Q: The target is a DUF982 domain-containing protein from the Rhizobium/Agrobacterium group.

Target sequence: MKRDTLRLFPAVTLVMEGAGEYRRIDSVQSATKTLLEHWPIEDGEEYLSAIKVCLDAMMGTVHPSAAREALIKAAAEAGVSVMQ

Starting nanobody: EVQLVESGGGVVQPGGSLRLSCAASGFTLSRYIMYWYRQAAGIERELIASISSPGLTYYVDSVKGRFTISRDNSENTMYLQMNSLRAEDTGLYYCAKTKPLDELLDNPGGDPYYWGQGTLVTVSS

A model of the two together, with the target as the first chain:
């Protein structure tokens, strides 16, 4: 298993509507990509917070688990179903 | 080319006010999440405020109620209105924009922001 800052949190699966797609997220990098490219809203407080936490986790100033928790909150805000 | 130029810093007494500007070029400011950071001597830069593309604002607790972030899209400029200034607000103030997604993904562990040069705010009695 790669041990860089991109891959270290327990996976969470999001149900990305549009096409009924499932997206498995297990790294800060995949969380960041999902938030910036595939997110259904961009005017949410939890969305704004999640992007900031993911950027901090990329810099190594917060633990990747914080990015996971922020992603889950942003998903709840956006009405994106979470399967943990 | 992305450029950010901060201005409006200066020396002010406690309780005073300043307005900082962040003039952006090379991108449309309102299409991105924009940030204000500050750096006191001997410590790391800290986030103080942000504004999202649709205009949702965020403030850290230490500045909430005293600082207001805003922007003028016709001038491609972001502002930070700072009221009720305190000695602990002294520092170098930066605006920041996130790097493009592909650059973020290709350089994990790197600096995710473009930064300006900063503008110095000194609050002294």
């Amino acid at each position: 298993m790669k041990r860089d800052t991109l891959r270290l949190f327990p996976a969470v699966t999001l149900v990305m509507e549009g096409a009924g797609e499932y997206r498995r997220i297990d790294s800060v990098q995949s969380a960041t990509k999902t938030l910036l490219e595939h997110w259904p809203i961009e005017d949410g407080e939890e969305y704004l917070s999640a992007i900031k936490v993911c950027l901090d986790a990329m810099m190594g100033t917060v633990h990747p688990s914080a990015a996971r928790e922020a992603l889950i909150k942003a998903a709840a805000e956006a009405g994106v179903s979470v399967m943990q | 080319e992305v450029q950010l130029v901060e201005s409006g810093g200066g020396v002010v007494q406690p309780g005073g006010s300043l307005r900082l500007s962040c003039a952006a070029s090379g991108f449309t400011l309102s299409r991105y999440i924009m940030y204000w950071y500050r750096q006191a001597a001997g410590i790391e830069r800290e986030l103080i405020a942000s504004i999202s593309s649709p205009g949702l604002t965020y403030y850290v607790d230490s500045v909430k109620g005293r600082f207001t972030i805003s922007r003028d899209n016709s001038e491609n400029t972001m502002y930070l209105q700072m009221n009720s200034l305190r000695a602990e607000d002294t520092g170098l103030y930066y605006c920041a924009k996130t790097k493009p997604l592909d650059e973020l993904l290709d350089n994990p562990g790197g600096d995710p922001y473009y930064w300006g040069q900063g503008t110095l705010v000194t609050v002294s009695s």

A: Every structure and binding effect discussed here is computed, not measured.

Q: What do the binder replacements Ile33Leu/Pro54Ser do? Ile33 in CDR1 rests on target Leu48 and Ile51, and Pro54 in CDR2 on target Glu42 and Asp43, numbering each chain sequentially.

A: This design comes out behind the starting one in the prediction. It has no reliable pose, so the cause is unclear.

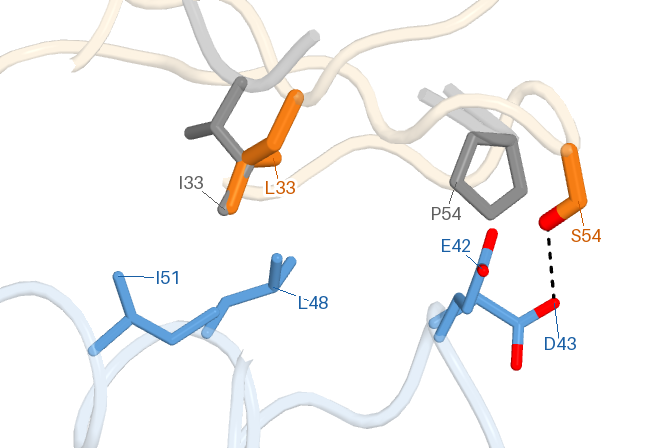
Ile33Leu/Pro54Ser, with old side chains gray, new ones orange, and target Glu42, Asp43, Leu48 and Ile51 blue. Throughout, dashed lines are the polar contacts of just the one model drawn; a bond that most other predictions lack is treated as absent in the text.

Q: In CDR3, Leu105 lies against Gln29 and Lys33 on a target helix. What about Leu105Tyr?

A: It is predicted to be very harmful. The binder cannot be placed confidently; perhaps the ring is too bulky there.

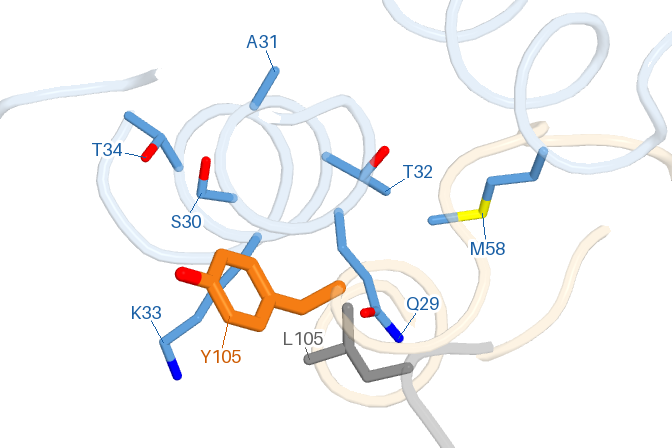
Leu105Tyr laid onto the parent's pose, near target Gln29, Thr32 and Lys33.

Q: And Leu105Tyr/Gly110Phe, which also replaces a CDR3 glycine grazing target Met59?

A: That falls far behind in the prediction, again without a trustworthy pose. Phenylalanine evidently cannot rescue Tyr105.

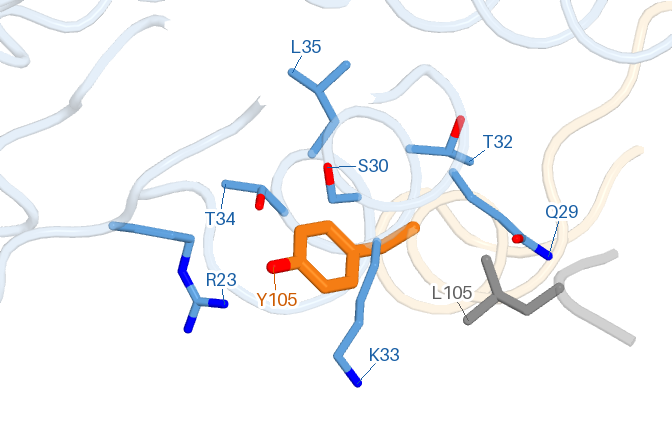
Leu105Tyr overlaid on the parent's pose, with target Gln29, Thr32, Lys33 and Leu35.

Q: Ile33Leu/Leu56Ile pairs the earlier CDR1 replacement with one in CDR2, where Leu56 meets target Gly44 and Glu45. How does it fare?

A: The pair is predicted to be harmful, and its placement is uncertain. Both replacements only move a side-chain branch, suggesting that shape matters at one site or both.

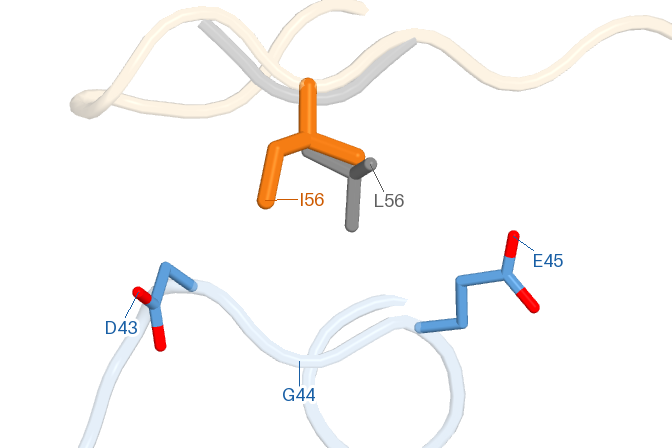
Leu56Ile laid onto the parent's pose, beside target Asp43, Gly44 and Glu45.

Q: What about Pro54Arg/Thr98Ile? Pro54 sits on target Glu42 and Asp43, while Thr98 in CDR3 only brushes target Leu55.

A: It comes out far ahead in the prediction and becomes the parent, the base for further replacements. Ile98 packs against target Leu55 and Arg54 against target Asp43, which gains a hydrogen bond from binder Ser52. Binder Leu105 loses target Lys33. Positive charge plausibly suits the acidic loop, and isoleucine the nonpolar leucine, but their contributions cannot be separated.

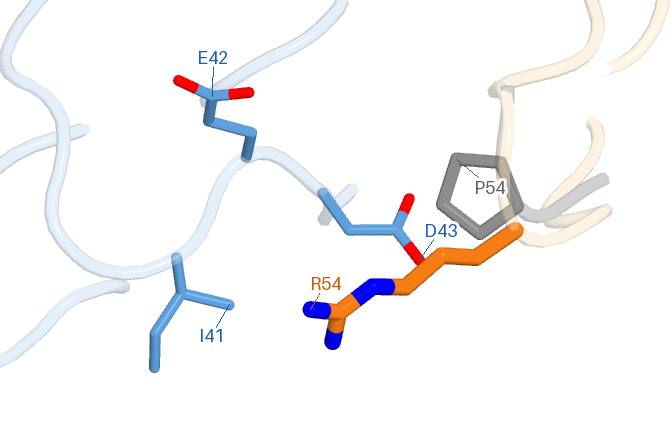
Pro54Arg beside target Ile41, Glu42 and Asp43.

Q: Leu56 now touches target Asp43, Gly44 and Leu48. What does Leu56Tyr do?

A: It is predicted to be helpful and is carried forward. Tyrosine keeps those contacts and adds target Glu45, probably because its broad ring covers more of the junction between loop and helix.

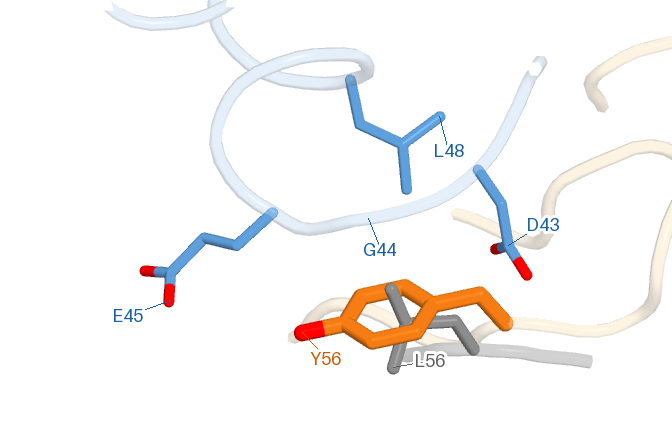
Leu56Tyr with target Asp43, Gly44, Glu45 and Leu48.

Q: And Arg54Tyr/Tyr113Ile? Arg54 contacts target Asp43, and Tyr113 in CDR3 leans on target Leu55.

A: The prediction puts it far behind, with no dependable pose. Losing the charge, the aromatic cover over Leu55, or both could be responsible.

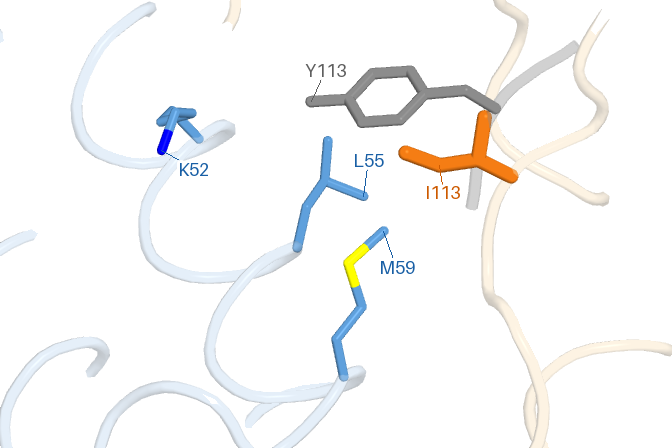
Tyr113Ile near target Lys52, Leu55 and Met59.

Q: In CDR3, Leu101 meets target Lys33 and Glu37, and Leu104 meets target Leu55. How does Leu101His/Leu104Phe compare?

A: It is predicted to be harmful. His101 touches target Leu36 and hydrogen-bonds to Glu37, Phe104 adds target Thr32, and binder Leu105 gains contacts too. These gains leave the result unexplained.

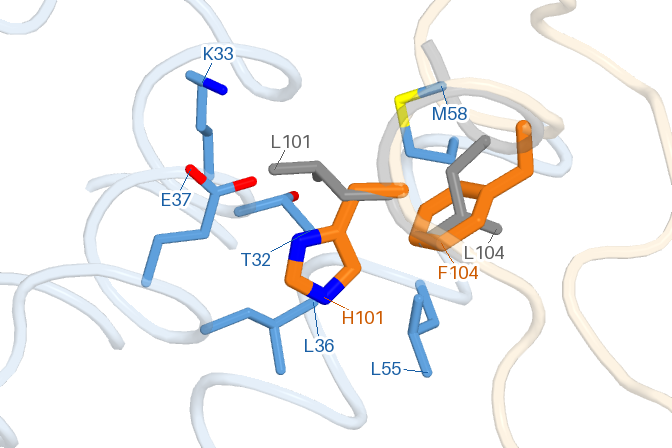
Leu101His/Leu104Phe among target Thr32, Lys33, Leu36, Glu37 and Leu55.

Q: What about Arg54Ser/Tyr56Ser, at two residues that together cover target Asp43 through Glu45 and Leu48?

A: This design comes out behind in the prediction. Ser54 hydrogen-bonds to the target backbone at Glu42, and Ser56 to target Asp43 and the Gly44 backbone, while binder Ser52 loses its bond. Small polar groups apparently cannot make up for the larger side chains.

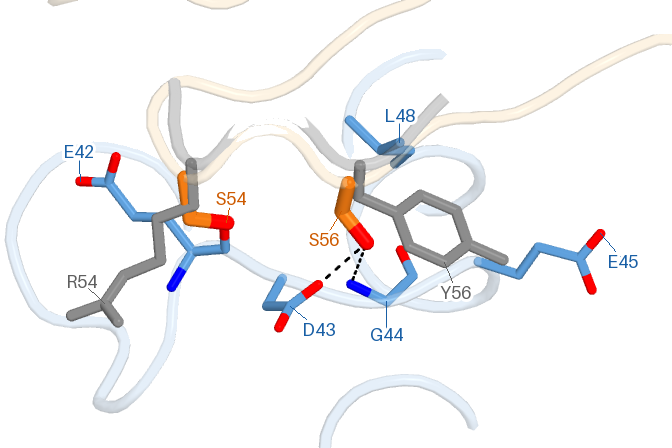
Arg54Ser/Tyr56Ser with target Glu42, Asp43, Gly44 and Glu45.

Q: Ser50 in CDR2 just reaches target Leu48, and Arg54 lies on target Asp43. What happens with Ser50Arg/Arg54Lys?

A: It is predicted to be very harmful. Arg50 hydrogen-bonds to the backbone of target Glu42, and Lys54 rests on that residue. Binder Ile33 and Ser52 lose target Leu48, and the Ser52 bond disappears, so the long arginine may be displacing its neighbours.

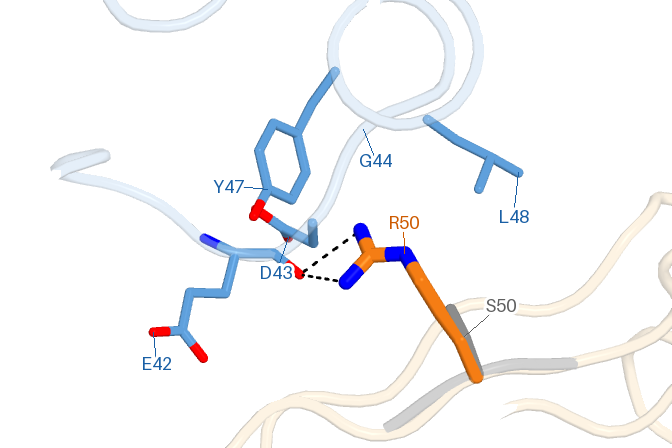
Ser50Arg near target Glu42, Asp43 and Leu48, with the parent laid onto the new pose.

Q: And Tyr35Phe/Gly110Asp? Tyr35 in CDR1 skims target Ile51 and Leu55, as Gly110 does target Met59.

A: The pair comes out ahead in the prediction and becomes the parent. Both new residues remain marginal, but binder framework Tyr37 gains target Lys52, and Leu105 gains target Thr32 and Lys33. The benefit may be indirect, through how the binder settles.

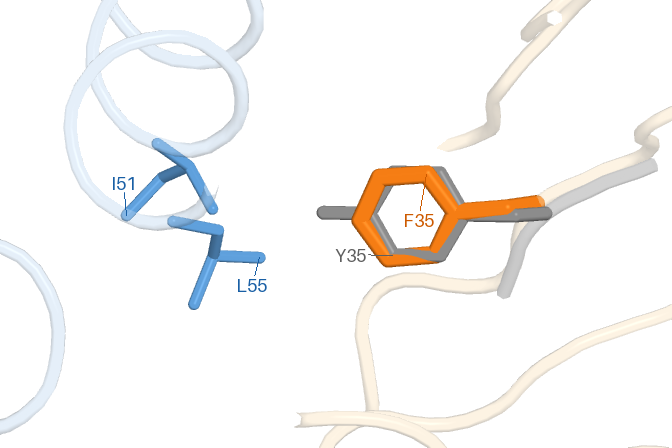
Tyr35Phe with target Ile51 and Leu55.

Q: What about Ser53Lys/Pro108Asn? Ser53 in CDR2 grazes target Glu42, and Pro108 in CDR3 sits on target Thr5.

A: Together they are predicted to be harmful. Lys53 forms a salt bridge with Glu42, but Asn108 hardly reaches Thr5, and binder Leu105 loses target Thr32 and Lys33. Looser CDR3 packing may outweigh the new charge pair.

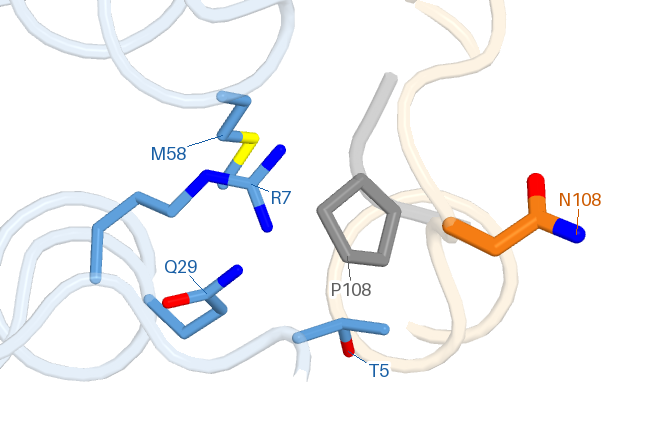
Pro108Asn near target Thr5, Arg7, Gln29 and Met58.

Q: Leu105 covers target Gln29, Thr32 and Lys33, and Gly109 shares a backbone hydrogen bond with target Met58. How does Leu105Glu/Gly109Ile fare?

A: It lands far behind in the prediction. Glu105 only brushes Gln29, the backbone bond is gone, and binder Leu104 leaves target Leu55. Likely causes are charge at a packing site, bulk where the backbones approach, or both.

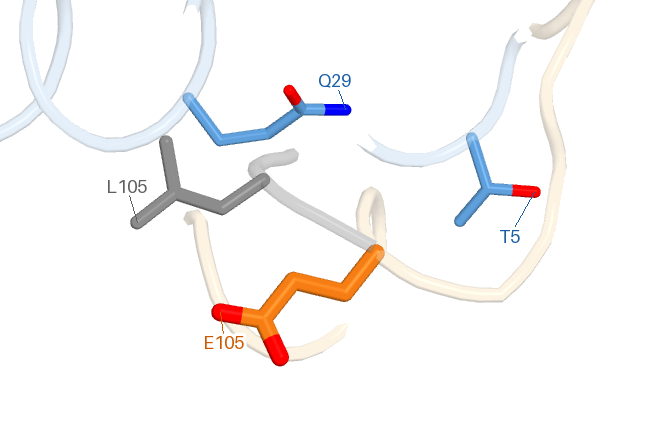
Leu105Glu near target Thr5 and Gln29, with the parent overlaid on the new pose.

Q: And Tyr56Ile/Tyr58Arg in CDR2? Tyr56 spans target Asp43 through Glu45 and Leu48, while Tyr58 touches target Glu45.

A: This is predicted to be very harmful. Arg58 contacts target Asp43, Glu45 and Leu48, bonding to the Asp43 backbone, but Ile56 holds no steady contact, and binder Ile33 and Tyr37 lose helix contacts. Isoleucine may lack the reach needed at 56.

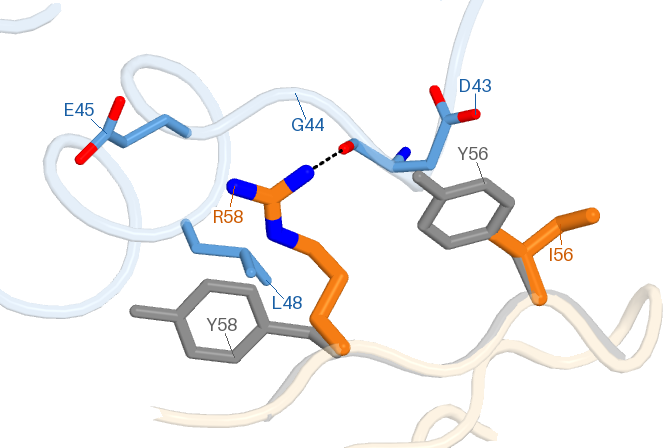
Tyr56Ile/Tyr58Arg by target Asp43, Glu45 and Leu48, with the parent laid onto the new pose.

Q: Asp110 makes glancing contact with target Met59. What does Asp110Asn do?

A: It is predicted to be harmless, with no real gain, so the parent stays. Asparagine is equally peripheral, suggesting that the negative charge is unimportant.

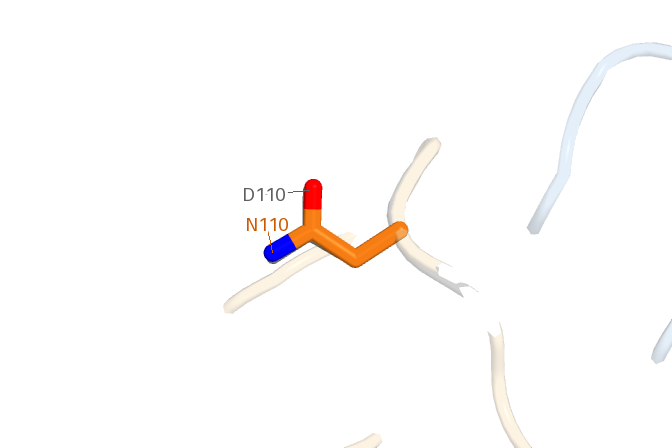
Asp110Asn, with no target residue close enough to draw.

Q: What about Arg54His/Pro108Tyr, where the old residues touch target Asp43 and Thr5, respectively?

A: The prediction places it behind. His54 hydrogen-bonds to the target backbone at Glu42. Tyr108 does so at Thr5 and also reaches target Leu6, Gln29 and Met58. However, binder Leu105 again loses target Thr32 and Lys33. Proline may hold CDR3 in shape, though losing arginine could also matter.

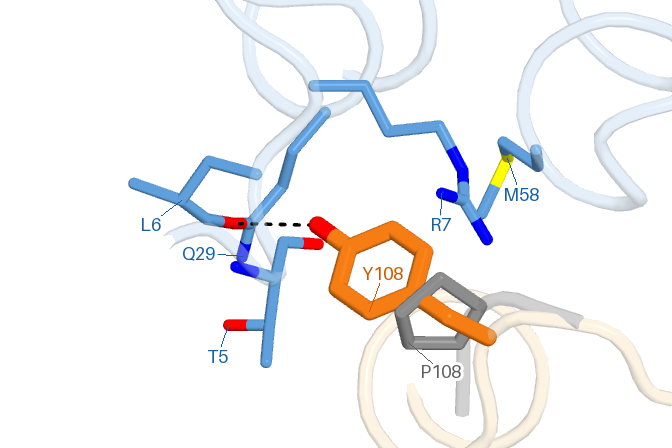
Pro108Tyr among target Thr5, Leu6, Gln29 and Met58.

Q: Which design is best overall?

A: Tyr35Phe/Pro54Arg/Leu56Tyr/Thr98Ile/Gly110Asp, which comes out far ahead of the start in the prediction and has a confidently modelled interface.

Its sequence: EVQLVESGGGVVQPGGSLRLSCAASGFTLSRYIMFWYRQAAGIERELIASISSRGYTYYVDSVKGRFTISRDNSENTMYLQMNSLRAEDTGLYYCAKIKPLDELLDNPGDDPYYWGQGTLVTVSS

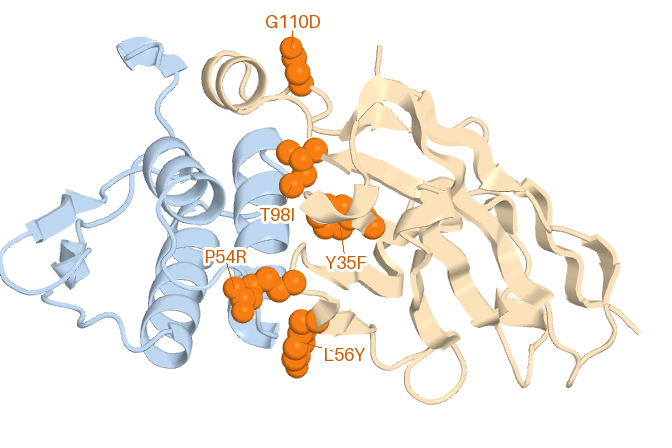
The whole final complex, with the target pale blue, the binder pale orange, and side chains that differ from the start as orange spheres.

Q: What does this target want from a binder?

A: Around the target's acidic loop, the predictions favor Ser52 for hydrogen bonding, a positive Arg54 and an aromatic Tyr56, the only replacement helpful in isolation. Along the target helices, they favor nonpolar packing: binder Ile33 on Leu48 and Ile51; binder Ile98, Leu104, Pro112 and Tyr113 around Leu55; and binder Leu101 and Leu105 between Gln29 and Glu37. In CDR3 they also favor keeping rigid Pro108 and small Gly109, while 110 accepts aspartate or asparagine.

They disfavor tyrosine at binder position 105 and, less certainly because the replacements come in pairs, charge at 105, bulk at 50 or 109, and serine or isoleucine at 56. Added hydrogen bonds or a salt bridge do not appear to repay lost packing.